# Designing a nanobody against Csm3: a step-by-step review of the interface

The site poses a mixed chemical problem. A helix offers a few greasy side chains set among acids, while the neighbouring strands and loops offer lysines, a histidine and exposed backbone. A binder has to bury the greasy part without leaving the charged and polar groups unsatisfied. The target is Csm3, the CRISPR system Cms endoribonuclease, from bacteria. The binder is a nanobody, numbered sequentially along the chain shown.

Target sequence: MKLKKYLSLTGVLHCKTQLRIGGTKDGIVEPGGVDNPIIRHPVTSLPYVPGSSIKGKMRSLLELDKETGSNIRDNGKPCECGACLVCKVFGSHGMNNKEITRILVRDCPVTQESETTLRELQAEKGMNFADIKSENIINRKTGTTIKGGLRTQETIPAGTQFSLTITVKLFDNDNEEKITEFVRKGLSLLEKDYLGGSGSRGYGQVEIKNLEIKEL

Starting nanobody sequence: QVQLVESGGGLVQAGDSLRLSCAASGRTSKFYSVGWFRQALGKEREFVAVIYWIGNSTYYTDSVKGRFTISRDNAKNTVYLQMNSLKPEDTAVYYCARADVVGGGSAFDPDEYDYWGQGTQVTVSS

Predicted complex (target, then binder):
């Protein structure tokens, strides 16, 4: 199996609703810090969308899609059959059914336009590239809020735009059109569902615009 | 602190165009989102369109995509809804709503908006 070519699928990931992809909390509480931070680039402190979050969600949705013929294993883990299009494109780690992934979903930085606006807001109001939400802690016996029981969390603001890049590796026996249409299908399913946490609250609805394919 | 005044509604025929304006006055910020909602007689208020505070990102409910365009003019502190190819189903009272960046999390949730206009009637006859 010999590498034939690379394709690049590029687009812009638009947040239709606020997006929450949780960052690391190491148990050290700093004065004035938020309880539940978002994931941030360690150098720029800007929010980003991990490629693994997109890839994992696409795979999960494609496995549930009735037209793909894929099966989620009895324990809820990803398919390892090695024969379905999900295993071929996303890879398989099954002992007798290994498949090399055909796609690399890169980490998605904010677009230059979104970065400019976030930096202007930080300079003017001191906000650290995220919206801060307070949520009430609910008394399970009464269904009412606990007085003084607020927690804070960060969210990526609705309207934020991220640069999406998916590299597709095609080997000499791969069907280019079939693989690229499968990737587009995964992105289309993602648009109908949600990314990140709190989807039941309407978080993480996204739209992908200006999707283009180029040979590298 | 902020007052919103909609204008540009009226009676038109199917296929016509209208432009709604949402003018803001009072103490305003340049970091704001504006949503348009509509309420037809006997129905719940529904989301129509939003222009977000970040990057002029826009989103539209499916029934108006390709026909309606939201835009803003920060110099005039006004947001517009250009409504083309109007249909009888577009008949409603149209409301603009504004959220400063701190409160503007979700375009679909009216509770995320801090300020509301009084509404302007749009009537589309067949």
């Amino acid at each position: 199996m010999k590498l034939k070519k690379y394709l690049s699928l590029t687009g812009v990931l638009h947040c239709k609703t606020q997006l929450r992809i949780g960052g690391t909390k190491d148990g050290i509480v700093e004065p004035g810090g938020v309880d539940n931070p978002i994931i941030r680039h360690p150098v720029t402190s800007l929010p980003y969308v991990p490629g693994s979050s997109i890839k994992g969600k696409m795979r999960s949705l494609l496995e549930l899609d009735k037209e793909t013929g894929s099966n989620i294993r009895d324990n809820g883990k990803p398919c390892e059959c090695g024969a379905c299009l999900v295993c071929k494109v996303f890879g398989s780690h099954g002992m007798n059914n290994k498949e090399i992934t055909r796609i690399l979903v890169r980490d998605c930085p904010v677009t230059q336009e979104s970065e400019t606006t976030l930096r202007e807001l930080q300079a003017e109001k001191g906000m650290n590239f995220a919206d801060i939400k307070s949520e009430n802690i609910i008394n399970r016996k009464t269904g009412t809020t606990i007085k003084g029981g607020l927690r804070t969390q960060e969210t990526i603001p609705a309207g934020t735009q991220f640069s999406l890049t998916i590299t597709v590796k095609l080997f000499d026996n791969d069907n280019e059109e079939k693989i690229t249409e499968f990737v587009r299908k995964g992105l289309s399913l993602l648009e109908k569902d949600y990314l990140g946490g709190s989807g039941s609250r309407g978080y993480g609805q996204v739209e992908i615009k200006n999707l283009e394919i180029k040979e590298l | 602190q902020v007052q919103l005044v909609e204008s540009g509604g009226g009676l038109v025929q199917a296929g016509d165009s209208l432009r709604l304006s949402c003018a803001a006055s009072g103490r305003t910020s340049k970091f704001y989102s504006v949503g348009w909602f509509r309420q037809a007689l006997g129905k719940e208020r529904e989301f129509v369109a939003v222009i977000y505070w970040i990057g002029n990102s826009t989103y539209y409910t499916d029934s108006v995509k390709g026909r309606f365009t939201i835009s803003r003019d920060n110099a005039k502190n006004t947001v517009y809804l250009q409504m083309n190819s109007l249909k009888p189903e577009d008949t409603a009272v149209y409301y603009c709503a504004r959220a400063d960046v701190v409160g503007g999390g979700s375009a679909f949730d009216p509770d995320e908006y801090d300020y509301w206009g009084q509404g302007t009637q749009v009537t589309v006859s067949s």

Every structure here is a computed model, and whether each replacement helps or hurts binding is likewise a computer prediction that no experiment has checked.

In the starting model, CDR2 does most of the work. The binder's Trp53 and Ile54 lie against the target helix around Thr117 and Leu118, and Trp53 also reaches Leu121. Tyr52, Ser57, Thr58 and Tyr59 face the strands and loops around Lys16, Gly159 and Lys209. From CDR1, Phe31 covers Leu121 and its acidic neighbours Glu120 and Glu124. From CDR3, Phe108 rests on Thr17 and Glu112 forms a salt bridge with Lys133.

1. The first step makes one replacement in CDR2, G55T. Predicted affinity decreases sharply, and the starting design remains the best design so far. Gly55 only grazes the target's Glu113, Thr117 and Gln161, and with Thr55 the model no longer settles on a reliable placement. Threonine adds a branched side chain where there was none, so crowding is a plausible reason.

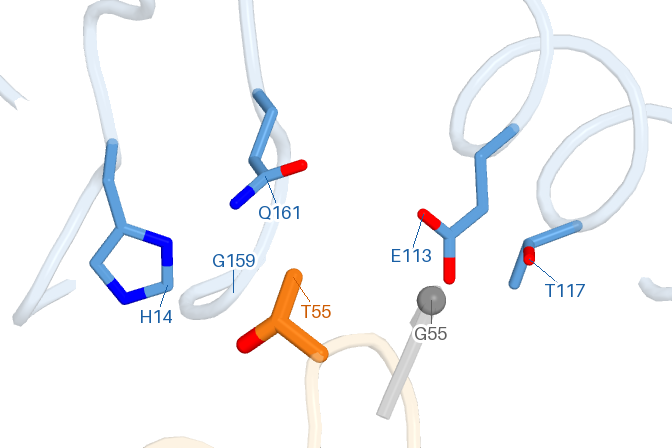
Close-up of G55T, with the old side chain in gray, the new one in orange and target residues His14, Glu113, Thr117, Gly159 and Gln161 in blue. Dashes in these pictures mark polar contacts in a single prediction; the text counts only contacts that most of the models share.

2. Three replacements come together here: S29W in CDR1, with N56L and Y59V in CDR2. The modelled interface deteriorates, and the starting design is kept. Trp29 gains packing on the target's Lys125, while Leu56 loses a faint touch on Glu113. Tyr59 hydrogen-bonds to Lys16 and packs on it; Val59 packs on His14 and Lys16 without that bond. Ser57 picks up a hydrogen bond to His14. Valine's lack of a polar group may contribute, but the trio cannot be separated.

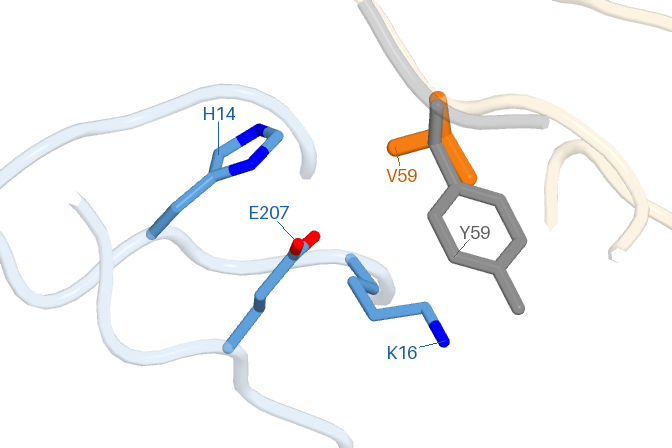
Close-up of Y59V, with target residues His14, Lys16 and Glu207.

3. This step combines Y52G and G55T in CDR2 with A107T in CDR3. The set is predicted to be strongly deleterious, so the starting design still stands. Tyr52 packs on the target's Lys16, Ala158 and Gly159, and its side chain hydrogen-bonds to the backbone of Lys16. Glycine has no side chain to do either. The variant has no dependable modelled placement, however, and G55T alone already fares about as badly, so the blame cannot be divided.

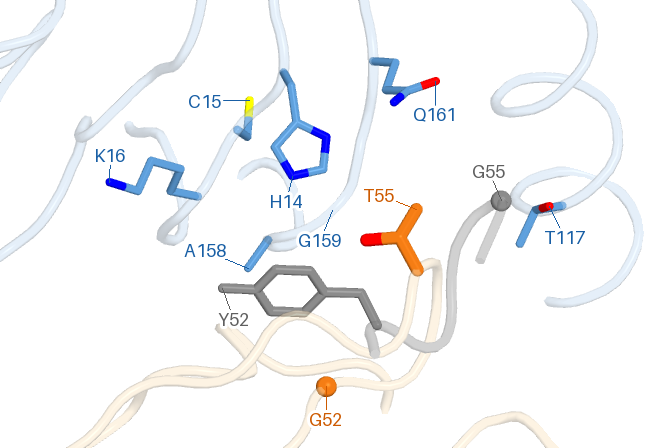
Close-up of Y52G and G55T, with target residues His14, Cys15, Lys16, Thr117, Ala158, Gly159 and Gln161.

4. The only replacement is S57Y, in CDR2. It is predicted to be roughly neutral, and the best design so far is unchanged. Ser57 hydrogen-bonds to the backbone of Gly159 and to Gln161. Tyr57 gives those up, packs on His14 and Lys209, and hydrogen-bonds to Glu207. Nearby, Trp53 gains a hydrogen bond to the backbone of Ala158, while Thr58 loses its backbone bond to Lys209. The gains and losses may simply offset each other.

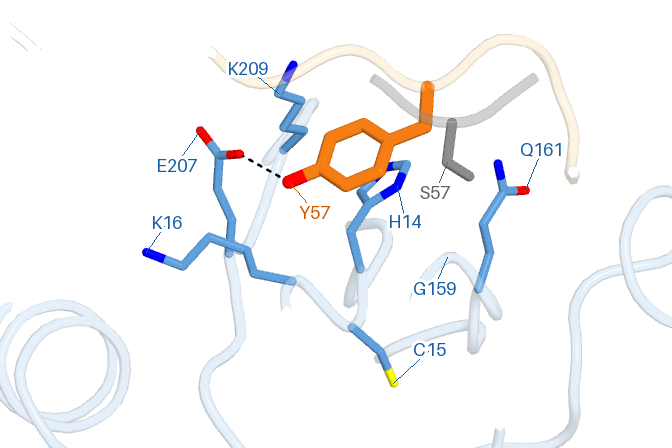
Close-up of S57Y, with target residues His14, Cys15, Lys16, Gly159, Gln161, Glu207 and Lys209.

5. Again a single CDR2 position changes: Y59S. The modelled interface improves, and this variant becomes the best design so far. Tyr59's packing and hydrogen bond on Lys16 disappear, and the much smaller Ser59 hydrogen-bonds to His14 instead. A compact polar side chain seems to suit this spot better than a large aromatic one.

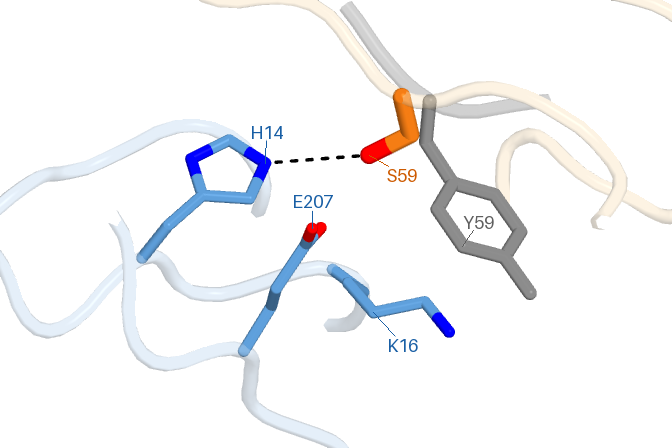
Close-up of Y59S, with target residues His14, Lys16 and Glu207.

6. N56D and S57T in CDR2 are joined by G103I in CDR3. Together they are expected to hurt, and the Ser59 design is retained. Thr57 keeps the side-chain hydrogen bond to Gly159's backbone and the packing on Gln161. Asp56, like Asn56, only brushes Glu113, where two negative charges may repel. Ile103 loses Gly103's light contact with Asp131 and Lys133, although neighbouring Val102 now packs on Asp131. No single replacement can be singled out.

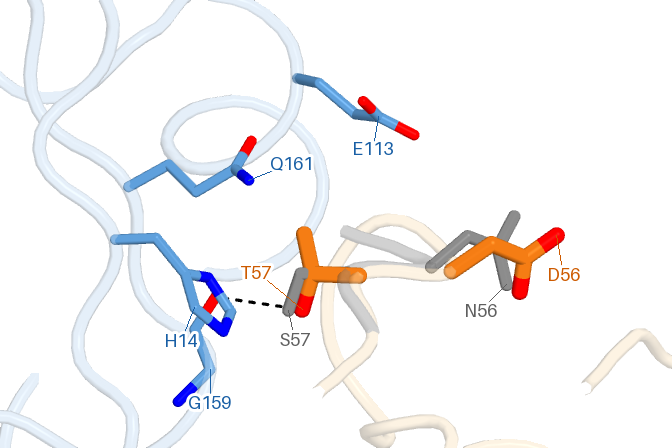
Close-up of S57T and N56D, with target residues His14, Glu113, Gly159 and Gln161.

7. W53P in CDR2 is paired with G105S and S106D in CDR3. The combination outperforms its parent in silico and is carried forward as the best design so far. The contacts do not readily explain why. Trp53 packs on Thr117, Leu121 and Pro157, whereas Pro53 merely grazes Thr117. Ile54 also loses its packing on Thr117. Ser105 and Asp106 make only light contacts with Ala158 and Thr17, much as before. The one clear gain is Val102 packing on Leu121.

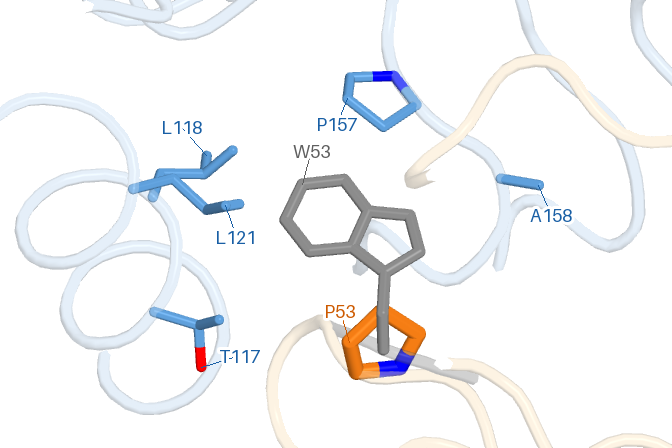
Close-up of W53P, with target residues Thr117, Leu118, Leu121, Pro157 and Ala158.

8. Two CDR2 replacements, Y52W and T58A, are made in this step. Predicted affinity decreases, and the Pro53 design stays in place. Trp52 still packs on His14, Lys16, Ala158 and Gly159 but loses Tyr52's hydrogen bond to the backbone of Lys16. Ala58 keeps its backbone bond to Lys209 and loses the one to His14. Ile54 regains packing on Thr117. Tryptophan lacks tyrosine's hydroxyl, which may matter here, though T58A could share the cost.

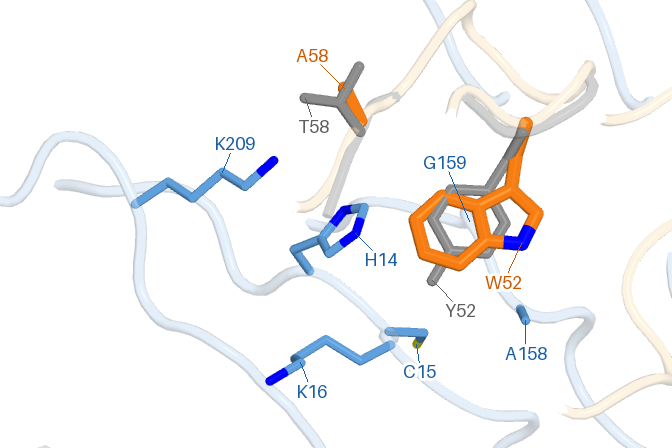
Close-up of Y52W and T58A, with target residues His14, Cys15, Lys16, Ala158, Gly159 and Lys209.

9. Y52L in CDR2 accompanies V102S and G103W in CDR3. The variant underperforms by a wide margin in silico, leaving the best design so far as it was. Leu52 retains only a slight touch on Ala158. Ser102 drops Val102's packing on Leu121 and Met127. Trp103 packs on Met127 and Asp131 but loses Gly103's backbone-to-backbone hydrogen bond with Ala158. The whole binder shifts, and Lys30 loses its salt bridge with Glu124. Losing tyrosine's aromatic, polar side chain is one likely contributor among several.

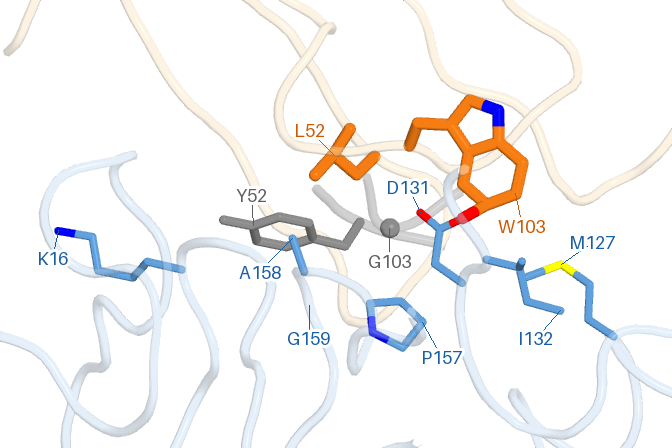
Close-up of G103W and Y52L, with target residues Lys16, Met127, Asp131, Ile132, Pro157, Ala158 and Gly159.

10. This step tests Y52L and S59Y in CDR2 alongside G103I in CDR3. A large loss is predicted, and the parent is kept. Leu52 again hardly meets the target, and Ile103 lacks the backbone bond to Ala158. Tyr59 packs on Lys16 and Thr17, and its side chain hydrogen-bonds to their backbones, in place of Ser59's bond to His14. The binder shifts and the Lys30–Glu124 salt bridge is lost. The new Tyr59 contacts evidently do not make up for the rest.

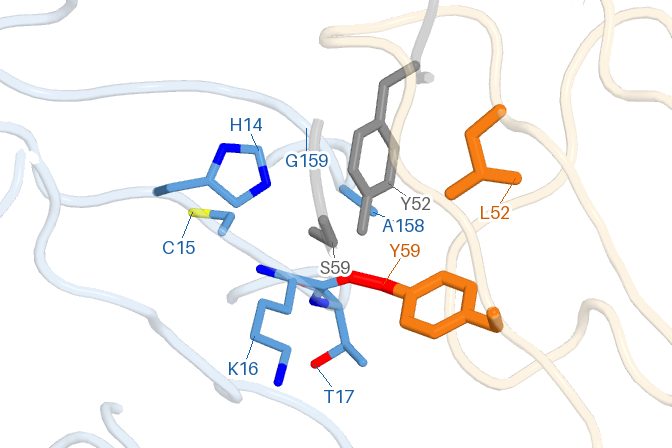
Close-up of Y52L and S59Y, with target residues His14, Cys15, Lys16, Thr17, Ala158 and Gly159.

11. One replacement is made, S59P in CDR2. It is predicted to be strongly deleterious, and Ser59 remains in the best design so far. Serine hydrogen-bonds to His14; proline's side chain has no polar group to do so, which may be part of the reason. The model gives no trustworthy placement for the variant, so its actual contacts are unknown.

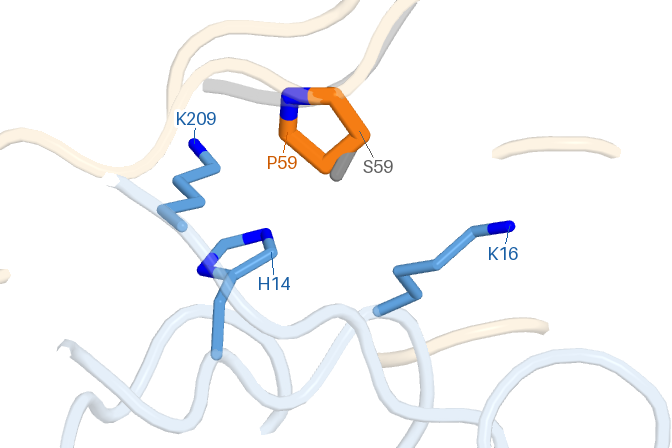
Close-up of S59P, the variant laid onto the earlier design's pose, with target residues His14, Lys16 and Lys209.

12. G55P in CDR2 is combined with G103R and G104V in CDR3. The modelled interface deteriorates badly, and nothing is carried forward. Pro55 packs on Glu113 but loses Gly55's backbone hydrogen bond to Thr117. Arg103 loses the backbone bond to Ala158 and barely meets Lys133, a residue of like charge. Val104 loses a backbone bond to Gln18. Ile54 and Val101 gain some packing, but three lost backbone bonds probably outweigh it.

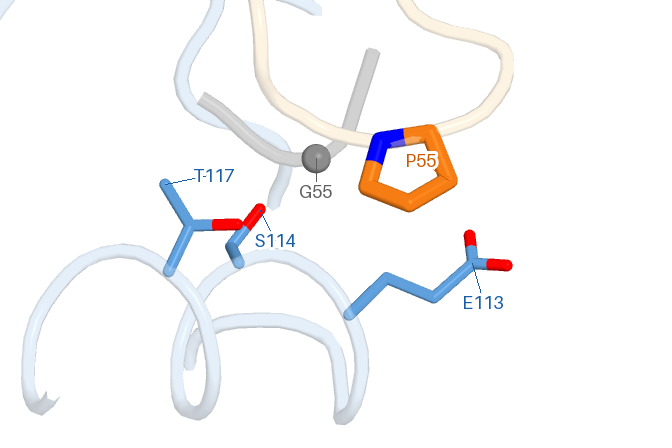
Close-up of G55P, with target residues Glu113, Ser114 and Thr117.

13. Three CDR2 positions change at once: P53Y, G55N and S57N. The outcome is again a large predicted loss, and the parent survives. Before the change, Gly55 has its backbone bond to Thr117, and Ser57 hydrogen-bonds to the backbone of Gly159 and packs on Gln161. No reliable arrangement is modelled afterwards, so the contacts cannot show which replacement does the damage.

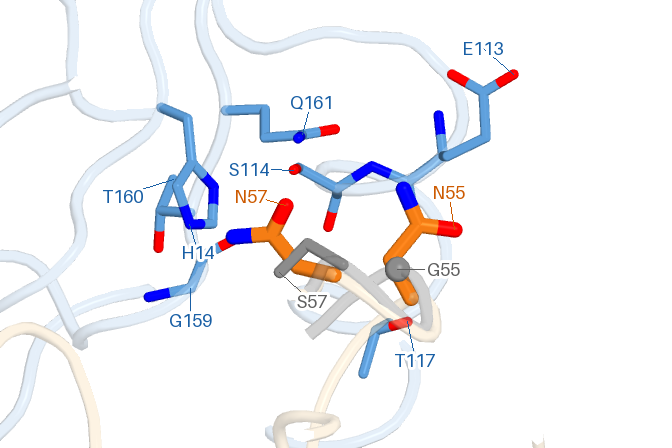
Close-up of S57N and G55N, the variant laid onto the earlier design's pose, with target residues His14, Glu113, Ser114, Thr117, Gly159, Thr160 and Gln161.

14. Y32N in CDR1 is tried with G55A in CDR2. The pair is predicted to be beneficial and becomes the best design so far. Residue 32 has no steady contact with the target before or after. Ala55 keeps the backbone hydrogen bond to Thr117 and adds packing on Glu113. Ile54 gains packing on Thr117 as Phe31 loses it. Alanine's small size may let it fill space without crowding, but the contribution of Asn32 is not isolated.

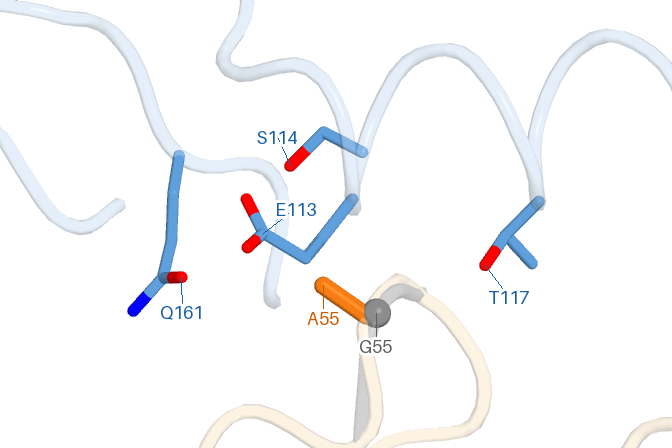
Close-up of G55A, with target residues Glu113, Ser114, Thr117 and Gln161.

15. S33V in CDR1 and V101S in CDR3 make up this step. Predicted affinity decreases, so the Ala55 design is kept. Neither position has a steady contact with the target in either version, and the contacts offer no explanation.

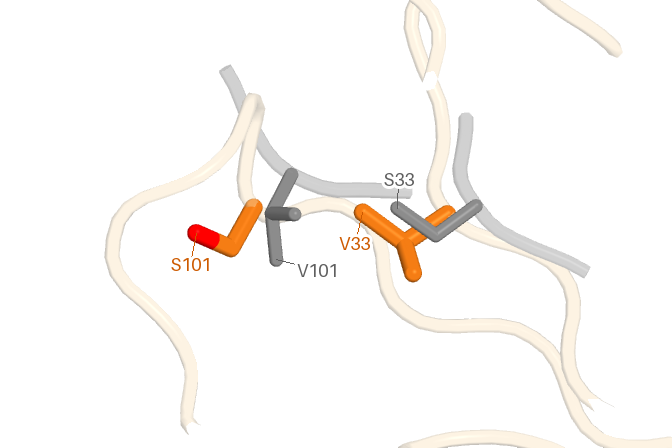
Close-up of S33V and V101S, with no target residue close enough to be drawn.

16. N56D in CDR2 is grouped with V101S and F108Y in CDR3. The variant is expected to bind less well, and the best design so far holds. Residues 56 and 101 make no steady contact before or after. Phe108 packs on Lys16 and Thr17; Tyr108 hydrogen-bonds to Lys16 but gives up Thr17. Lys30 swaps its salt bridge from Glu124 to Glu120. The added polarity at 108 may not repay the lost packing, though the other two replacements could also matter.

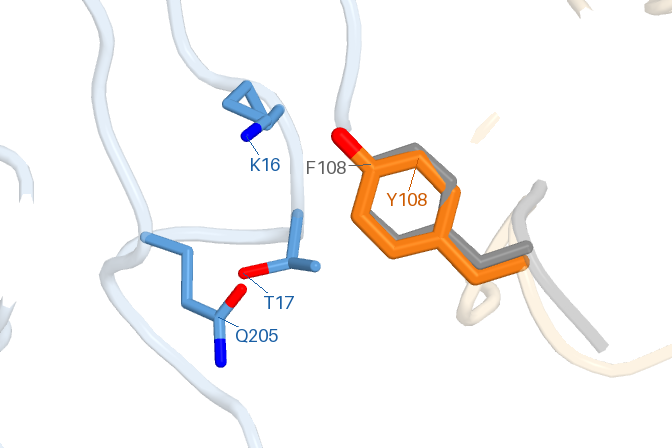
Close-up of F108Y, with target residues Lys16, Thr17 and Gln205.

The overall best is therefore the design from step 14, which carries Y32N, W53P, G55A, Y59S, G105S and S106D. It is predicted to bind far better than the start.

Final nanobody sequence: QVQLVESGGGLVQAGDSLRLSCAASGRTSKFNSVGWFRQALGKEREFVAVIYPIANSTSYTDSVKGRFTISRDNAKNTVYLQMNSLKPEDTAVYYCARADVVGGSDAFDPDEYDYWGQGTQVTVSS

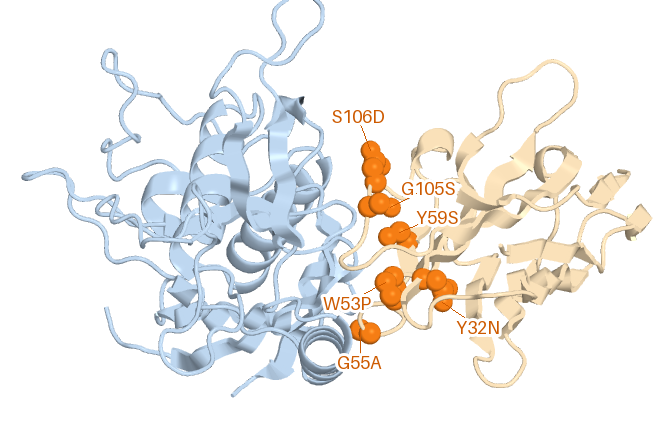
The whole final complex, with the target in pale blue, the binder in pale orange and the side chains that differ from the start as orange spheres.

What the predictions favor is a CDR2 that fits closely and keeps its polar contacts. Position 52 wants tyrosine, which packs on His14, Ala158 and Gly159 and hydrogen-bonds to the backbone of Lys16; tryptophan, leucine and glycine all appear in losing designs, though always with companions. Position 55 wants something very small. Threonine fails there alone, proline and asparagine fail in company, and alanine appears in the final design. Position 59 favors serine, with its bond to His14, over tyrosine and proline. Serine also serves well at 57, where tyrosine is neutral and threonine and asparagine occur only in losing sets.

Around these, Ile54 supplies greasy packing near Thr117, and Phe31 covers Leu121 and the aliphatic parts of its charged neighbours. Phe108 packs on Lys16 and Thr17. Lys30 and Lys65 pair with the target's Glu124 and Glu207, a sensible use of positive charge. Proline at 53 is favored only as part of a set, for reasons the contacts leave open.

The main things to avoid are bulk at 55 and the loss of tyrosine at 52. Larger residues at Gly103 are also suspect, since isoleucine, tryptophan and arginine there all come in losing combinations. Extra contacts alone are a poor guide: some losing designs gain them, and one winning step gives up much of tryptophan's packing.